# Side-chain chemistry at an antibody interface with a Borreliaceae methyltransferase

This site on the Borreliaceae 16S rRNA (guanine(966)-N(2))-methyltransferase posed a mixed chemical problem. Nonpolar patches lay among charged side chains and exposed backbone, so a binder had to cover the former while compensating the latter for the water it displaced.

Target sequence: MHVSAGKYKGWKVAFPKIGGVRPVMAIVREAFFSIIFNQIVGSSFLDVFAGTGIMSLEALSRGASLAHLVDYNKSSKSVLIKNFEVVSEPYKFCFKKAELFLKKRDLYYDLIYLDPPFGYSFKENLLKIISENESLNKDAKIIIHYPSRENLDSNILRLSKYDSRKYGGSRLDFFKVSPYV

Starting antibody Fv: VH: QVQLQQSGPGLVKPSQTLSLTCGISGDSISTTGFAWNWLRQSPSRGLEWLGRTLYRGSWINDYAVSMKSRITINPDTSRNQFSLQLNSVTPEDTAVYYCARHNIMIFEDSDDVDHVWGRGTLVTVSS VL: QSVLTQPPSASGTPGQRVTISCSGSSSYVRLAAVNWYQQVPGKPPKLLIYYVTYLPSGVSDRFSGSKSGTSASLAISGLQSEDEADYYCEAFEYLSGSWVFGGGTKLTVL

Folding the sequences together gives this model.
Amino acid sequence: MHVSAGKYKGWKVAFPKIGGVRPVMAIVREAFFSIIFNQIVGSSFLDVFAGTGIMSLEALSRGASLAHLVDYNKSSKSVLIKNFEVVSEPYKFCFKKAELFLKKRDLYYDLIYLDPPFGYSFKENLLKIISENESLNKDAKIIIHYPSRENLDSNILRLSKYDSRKYGGSRLDFFKVSPYV
Amino acid sequence: QVQLQQSGPGLVKPSQTLSLTCGISGDSISTTGFAWNWLRQSPSRGLEWLGRTLYRGSWINDYAVSMKSRITINPDTSRNQFSLQLNSVTPEDTAVYYCARHNIMIFEDSDDVDHVWGRGTLVTVSS
Amino acid sequence: QSVLTQPPSASGTPGQRVTISCSGSSSYVRLAAVNWYQQVPGKPPKLLIYYVTYLPSGVSDRFSGSKSGTSASLAISGLQSEDEADYYCEAFEYLSGSWVFGGGTKLTVL
Repeated sequence: MHVSAGKYKGWKVAFPKIGGVRPVMAIVREAFFSIIFNQIVGSSFLDVFAGTGIMSLEALSRGASLAHLVDYNKSSKSVLIKNFEVVSEPYKFCFKKAELFLKKRDLYYDLIYLDPPFGYSFKENLLKIISENESLNKDAKIIIHYPSRENLDSNILRLSKYDSRKYGGSRLDFFKVSPYV
Repeated sequence: QVQLQQSGPGLVKPSQTLSLTCGISGDSISTTGFAWNWLRQSPSRGLEWLGRTLYRGSWINDYAVSMKSRITINPDTSRNQFSLQLNSVTPEDTAVYYCARHNIMIFEDSDDVDHVWGRGTLVTVSS
Repeated sequence: QSVLTQPPSASGTPGQRVTISCSGSSSYVRLAAVNWYQQVPGKPPKLLIYYVTYLPSGVSDRFSGSKSGTSASLAISGLQSEDEADYYCEAFEYLSGSWVFGGGTKLTVL
């Protein structure tokens, strides 16, 4: 798997040798970055359930100025070190559960990407936690990748869905912060 | 404990090359996760980042856009040091020059972030 | 040219809370990764805050950082006489690929 565009195009992304990390499909990655193209340059990018770090690497390659990666699986550490070897932009790794991170940390990021495992049962709860965080950047865009047979509500507290795209068994939902909800 | 020791001349004539060296003790220049920076400070221009060198399987240099035409930063692994060369200096290059080690790879749960600075070297550009 | 603007001075009395702002002067500076430094006269800068809000070990929790839009802030609570220093913000500027500093703020403790 290789970074597909930008400054780091062609950089090889290593797969984990231990199971439990699922790489984002190429078609879903390309669709995501096509849709948020106008928001990526100079952005702070939060990558929740980061896995191999491919989404962060693609974001940095396309002009993001900061990537912060959250993944509970500490066994990914050596793979992340290798995959970020080329990166000159600021970045940070955190090995915590997504729910705890999203509840307790300042969410100043411009873009928040969530890629929970498809068996993850509490997707709406992640979005509720984000919405309830008082530090949430009012201009943030929140994107979640999940199974296409599911369909999250268009309004989750102060988050409003403004786009939804389906790619085979995958769905990307795009949320913005509503100023009056 | 990492320490940085700066050396080099304090007076340079206009149009000549400014050369400084930063020696590293307590760690290797090749240690993954750090960048080795040169910065400067003057009353008129304040703090300025000049550039850095870092090891990522090979040596990578990043320079401030304003300095790219005049600056070279060289690592020297055998002496555990890195140097600054700034060509064609003018009196506007008069400043205190700092070397510094900055974290670039941070694991929030296990790493403590600390920027280590040299003591500074005043370089005066004058005839 | 610096693209970050700080007030040239700030002041407060012991025990008060003081904030120092750092503003991007163009749409190209989104303050995605802001660092703050304290500089006591005659010494190099000391890192207080990295990546907007994080404190290095050994830095007092009287210091805090935040950002909103194109503006970042350093807050100092419970002001002490030893907080009298120069304070600088630093950010990564994507267009130039450079770290850039604000002009600095001289904090006086009255």

All structures and outcomes described here were computed and remain experimentally unverified. Numbering is sequential along each chain. Binder residues are marked VH or VL, and unmarked residues belong to the target. Each design was made from, and compared with, the current lead, initially the starting Fv.

## 1. VL Ala33

In a word, the prediction for tryptophan in place of VL Ala33 was worse, and by a wide margin. Alanine had rested against Leu66 and Pro90. The indole also reached His68, Lys92 and Tyr108, but neighbouring VL Arg30 and VL Ala32 lost contacts, suggesting that its bulk displaced CDR-L1.

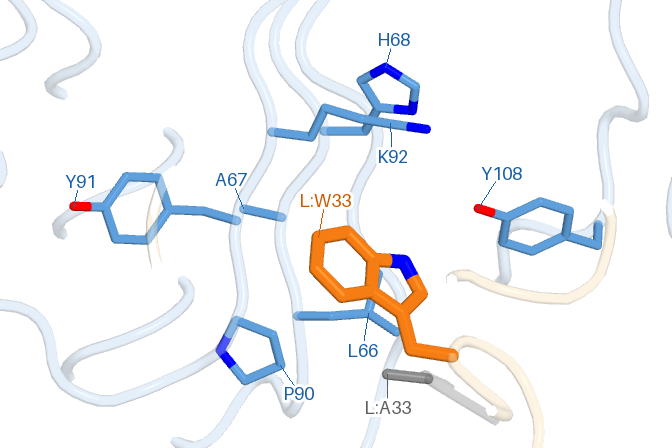
Tryptophan (orange) in place of VL Ala33 (gray), with target residues including Leu66, Pro90 and Tyr108 in blue. Only one of the repeated predictions is pictured each time, with dashes for its possible hydrogen bonds; a bond that most other predictions lack is treated as absent in the text.

## 2. VH Phe107 and VL Phe92

With tyrosine in place of VH Phe107 and leucine in place of VL Phe92, the binder's hold was predicted to loosen greatly. Tyrosine kept the original packing against Lys77, Ile81, Phe93 and Phe95, whereas leucine retained Ser65 but lost Glu89 and Pro90. This implicated leucine, although neither substitution was isolated.

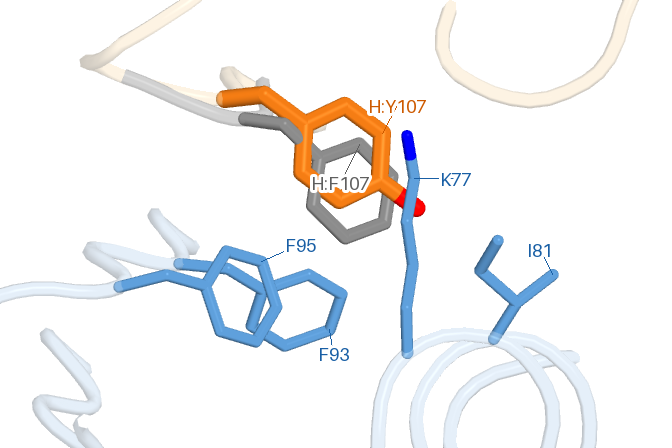
Tyrosine in place of VH Phe107, with Lys77, Ile81, Phe93 and Phe95.

## 3. VL Tyr54 and VL Phe92

Glutamine in place of both VL Tyr54 and VL Phe92 rendered predicted binding far weaker. The first glutamine exchanged packing against His68 and Lys92 for a hydrogen bond to Lys92, and the second merely grazed Ser65. Flexible amides probably replaced the rings' broad surfaces poorly.

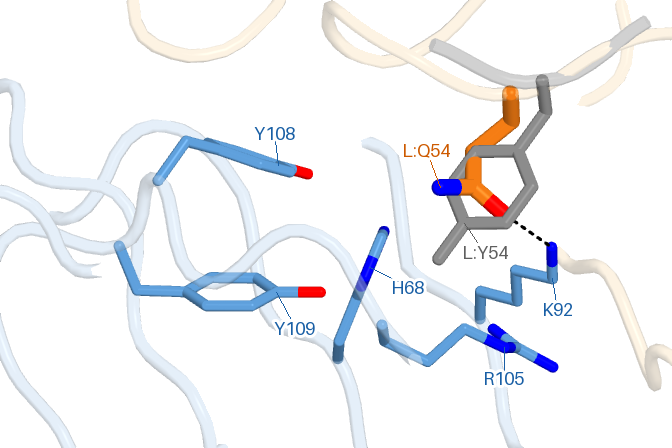
Glutamine in place of VL Tyr54, with His68, Lys92 and Arg105.

## 4. VL Tyr94

The computed verdict on serine in place of VL Tyr94 was, in a word, better. Tyrosine had lain against Val41 and Gly63. Serine hydrogen-bonded to Ser65 and the backbone of Gly42 and Gly63, while VL Leu95 took over Val41. A hydroxyl on a shorter side chain apparently suited these loops, and this design became the current lead.

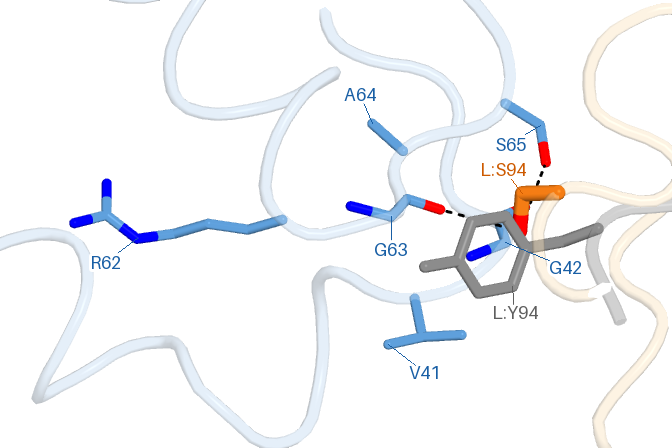
Serine in place of VL Tyr94, with Gly42, Gly63 and Ser65.

## 5. VH Phe107 and VH Glu108

Given lysine in place of VH Phe107 and tyrosine in place of VH Glu108, the modelled hold loosened sharply. The complex could not be placed reliably, leaving the new contacts unknown. Plausible causes were the loss of phenylalanine's packing and of glutamate's salt bridges to Lys92 and Arg105.

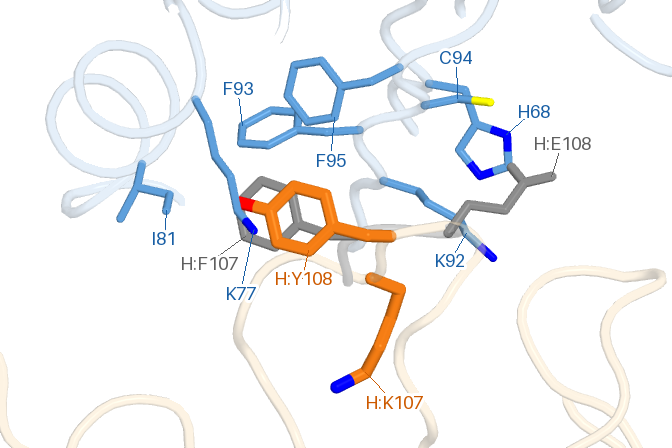
Lysine in place of VH Phe107 and tyrosine in place of VH Glu108, with Ile81, Lys92 and Phe93.

## 6. VL Ala32

Proline in place of VL Ala32 made the Fv a weaker predicted binder. Alanine had touched Ser44 and Ser65, but proline kept only Ser65. Its ring restricts the backbone and removes an amide hydrogen, either of which may have disturbed CDR-L1.

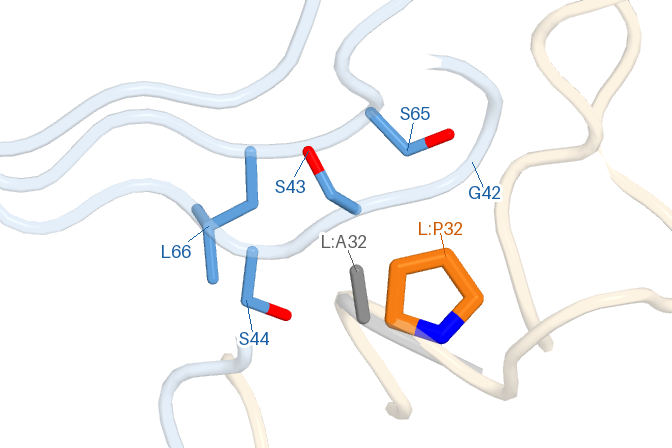
Proline in place of VL Ala32, with Ser44 and Ser65.

## 7. VH Arg56 and VH Asp109

Lysine in place of VH Arg56, with glutamate in place of VH Asp109, was best summed up as neutral in the model. Lysine stayed against Glu85 and hydrogen-bonded to the Val87 backbone instead of Tyr91. Glutamate packed against Phe95, giving up aspartate's hydrogen bond there and its salt bridge to Lys96. Both charges were conserved, perhaps explaining the tolerance.

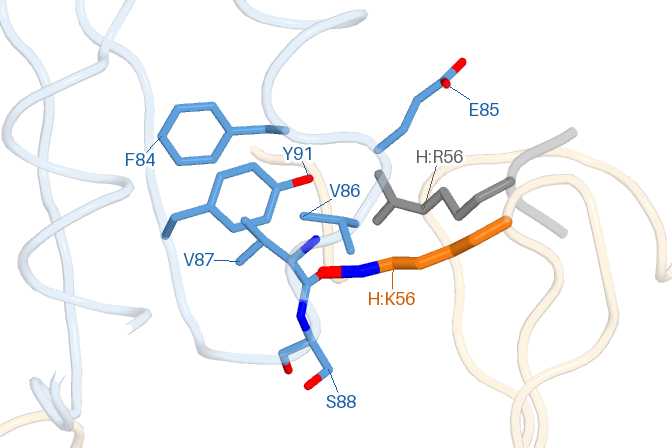
Lysine in place of VH Arg56, with Glu85, Val87 and Tyr91.

## 8. VH Arg56

With only lysine in place of VH Arg56, the predicted hold stayed about the same. Hydrogen bonds to the Phe84 and Val87 backbone replaced the bond to Tyr91, suggesting that either long cation could serve beside Glu85. The current lead kept arginine.

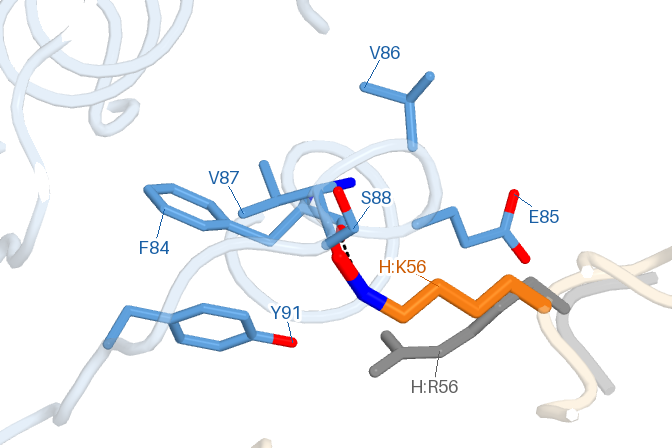
Lysine in place of VH Arg56, with Phe84, Glu85 and Val87.

## 9. VH Arg56 and VL Ser94

Glutamate in place of VH Arg56 and alanine in place of VL Ser94 rendered expected binding much weaker. No dependable pose emerged. Glutamate may have been repelled by Glu85, and alanine lacked the hydroxyl that had engaged the loops around Gly63, but these effects could not be separated.

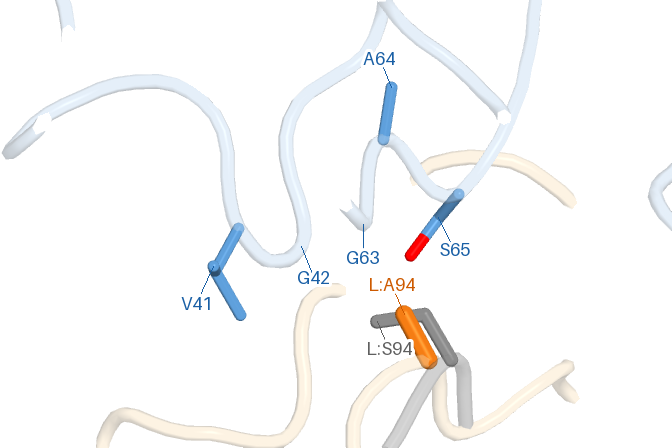
Alanine in place of VL Ser94, with Gly42, Gly63 and Ser65.

## 10. VL Tyr51

Put briefly, threonine in place of VL Tyr51 was predicted to be far worse. Tyrosine had spanned Leu66, Pro90 and Lys92, whereas threonine reached only Leu66. Hydrogen bonds from VL Tyr50 to Lys92 and VH Glu108 to His68 also disappeared, so the ring probably supported the surrounding interface.

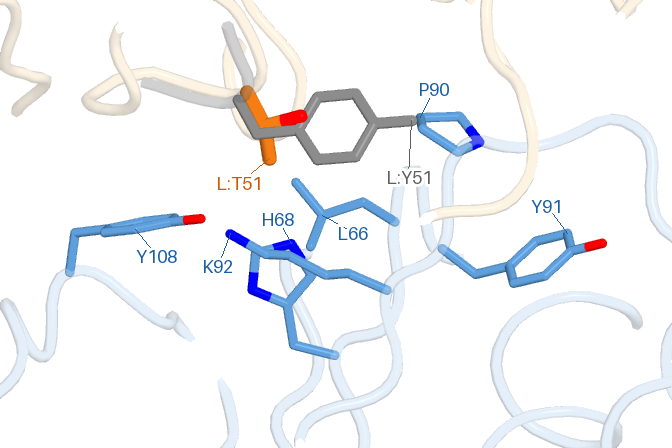
Threonine in place of VL Tyr51, with Leu66, Pro90 and Lys92.

## 11. VL Phe92

When tyrosine stood in place of VL Phe92, the computed hold was essentially unchanged, and the current lead remained. Both rings covered Ser65, Glu89 and Pro90. Since leucine and glutamine had not, an aromatic face seemed to be the useful feature.

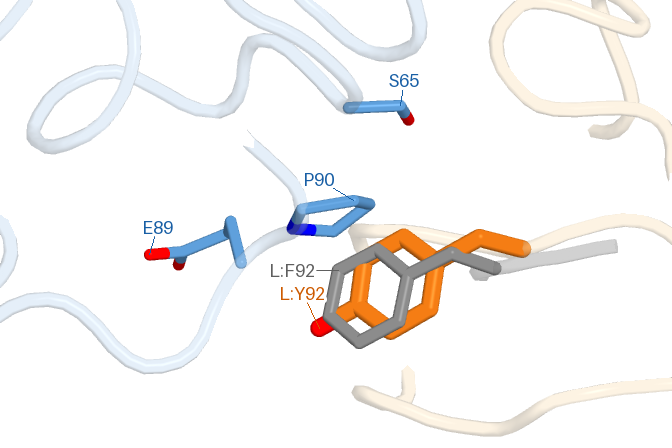
Tyrosine in place of VL Phe92, with Ser65, Glu89 and Pro90.

## 12. VL Tyr54

Lysine in place of VL Tyr54 left the Fv far less potent in predicted binding. Packing against His68 and Lys92 vanished, and the new positive charge lay near Arg105, probably adding repulsion. VH Met105 and VH Ile106 also lost packing.

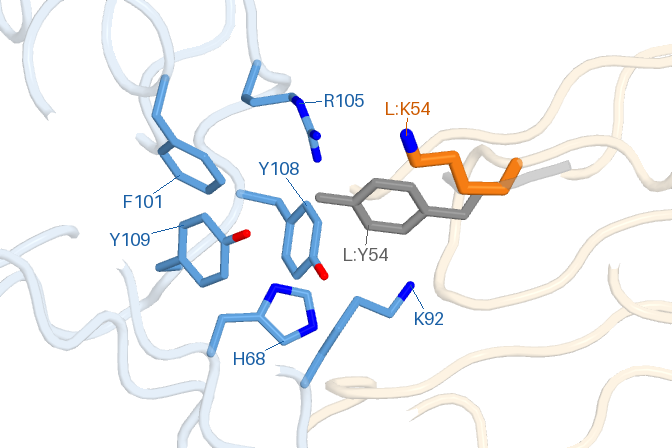
Lysine in place of VL Tyr54, with His68, Lys92 and Arg105.

## 13. VH Ser110 and VL Tyr54

For threonine in place of VH Ser110 and tryptophan in place of VL Tyr54, the one-word prediction was neutral. Threonine hydrogen-bonded to Lys77, which serine had only brushed, and tryptophan extended tyrosine's packing to Phe101 and Arg105. However, VH Glu108 lost its bonds to His68, Lys92 and Arg105, possibly cancelling these gains. Neither substitution was retained.

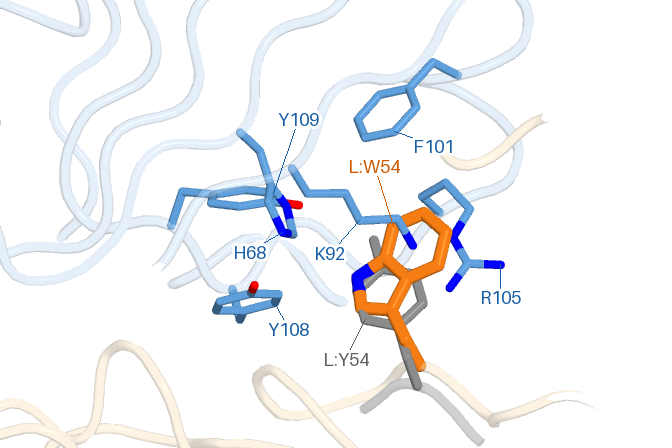
Tryptophan in place of VL Tyr54, with His68, Phe101 and Arg105.

## 14. VH Ile106 and VL Arg30

With asparagine in place of VH Ile106 and threonine in place of VL Arg30, the hold was expected to slacken severely. Isoleucine had packed against Lys92, while arginine had lain along Gly42 and Ser43 and hydrogen-bonded to the Gln39 backbone. Either loss could have mattered, but the new pose was too uncertain to interpret.

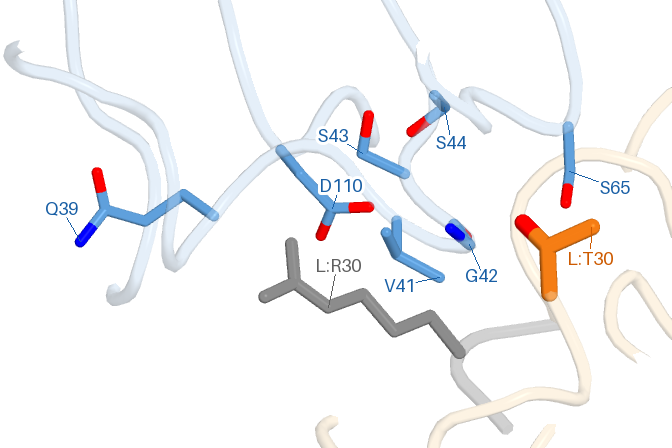
Threonine in place of VL Arg30, laid onto the earlier design's pose, with Gln39, Gly42 and Asp110.

## 15. VH Ile104 and VL Ser94

Valine in place of VH Ile104 and arginine in place of VL Ser94 rendered predicted binding stronger. Valine largely withdrew from Tyr91. Arginine exchanged serine's hydrogen bonds for others to the Leu60 and Ala64 backbone, packed along Gly63 to Ser65, and formed a salt bridge with Glu89. Although these contacts were suggestive, the gain belonged to the pair, and both entered the current lead.

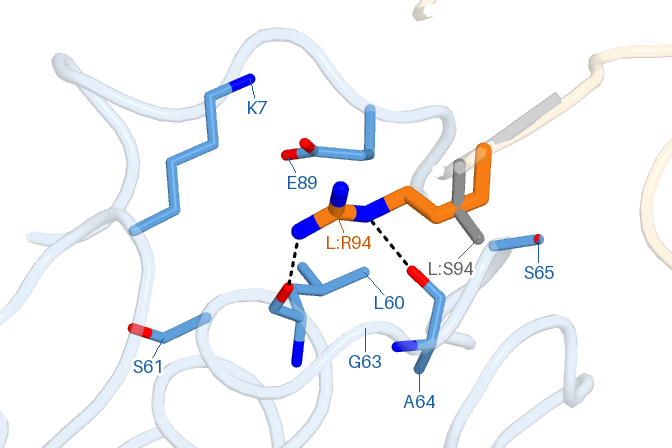
Arginine in place of VL Ser94, with Leu60, Ala64 and Glu89.

## 16. VL Thr53 and VL Arg94

Serine in place of both VL Thr53 and VL Arg94 was, in short, computed to be neutral. VL Ser53 kept threonine's contact with Asp106, adding a hydrogen bond there and packing against Tyr108. VL Ser94 lost the Glu89 salt bridge but bonded again to Gly63 and Ser65. Either these changes offset each other or arginine offered little over serine. The current lead was unchanged.

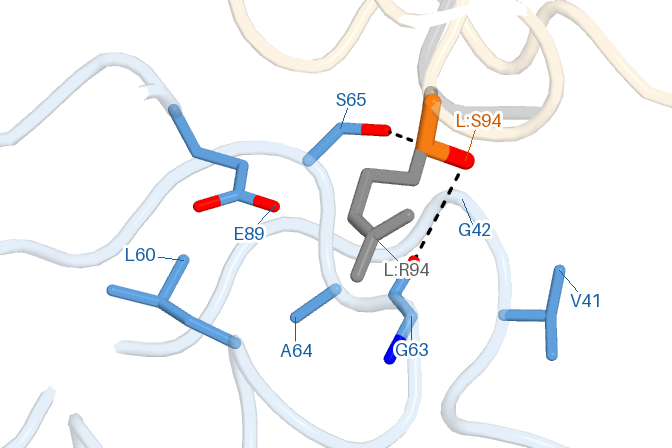
Serine in place of VL Arg94, with Gly63, Ser65 and Glu89.

## 17. VH Gly57

With leucine in place of VH Gly57, the modelled hold remained much the same. Glycine had scarcely reached Glu85, whereas leucine met Trp11, Glu85 and Val86. Neighbouring VH Arg56 lost its hydrogen bond to the Glu85 backbone, perhaps offsetting the added packing, and leucine was not adopted.

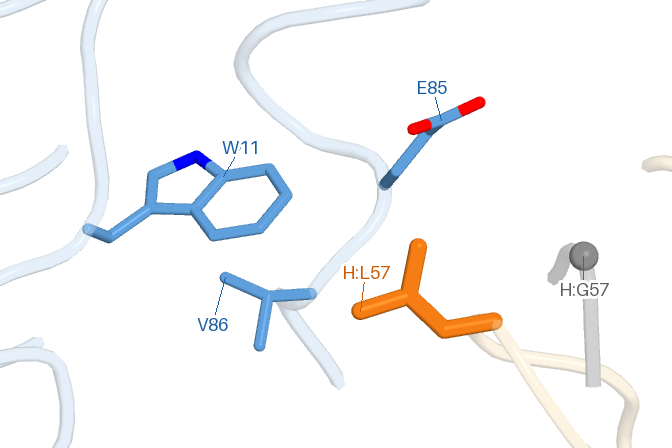
Leucine in place of VH Gly57, with Trp11, Glu85 and Val86.

## The final design and the target's preferences

Design 15 was the best overall and was predicted to be far better than the starting Fv. It carried valine in place of VH Ile104 and arginine in place of VL Tyr94.

Final sequence: VH: QVQLQQSGPGLVKPSQTLSLTCGISGDSISTTGFAWNWLRQSPSRGLEWLGRTLYRGSWINDYAVSMKSRITINPDTSRNQFSLQLNSVTPEDTAVYYCARHNVMIFEDSDDVDHVWGRGTLVTVSS VL: QSVLTQPPSASGTPGQRVTISCSGSSSYVRLAAVNWYQQVPGKPPKLLIYYVTYLPSGVSDRFSGSKSGTSASLAISGLQSEDEADYYCEAFERLSGSWVFGGGTKLTVL

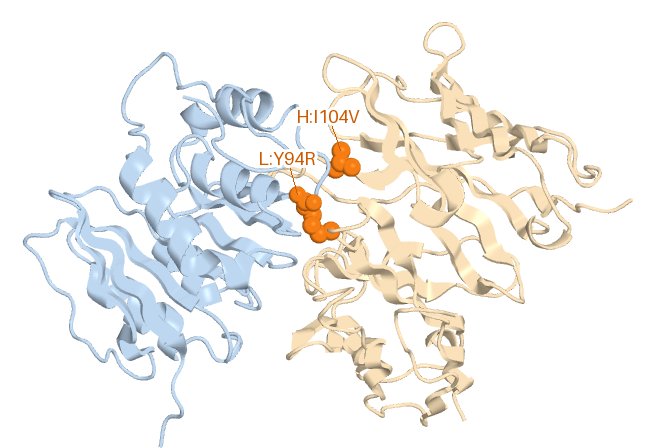
The final complex, with the target pale blue, the binder pale orange, and the substituted VH Val104 and VL Arg94 side chains as orange spheres.

The predictions favored a binder centred on the target strand around Lys92. In CDR-H3, VH Ile106 and VH Glu108 paired with the Phe93 backbone, VH Phe107 covered a largely nonpolar patch, and the glutamate met Lys92 and Arg105, although none was varied alone. Aromatic rings were favored at VL positions 51 and 54, and probably at VL position 92.

At the edges, the predictions favored side chains able to donate hydrogen bonds to exposed backbone: arginine or lysine at VH position 56, serine or arginine at VL position 94, and, less certainly, arginine at VL position 30. They disfavored great bulk at VL position 33, proline at VL position 32, a positive charge beside Arg105, and possibly a negative one beside Glu85. Added contacts brought no predicted benefit in several designs where established hydrogen bonds or salt bridges were lost nearby.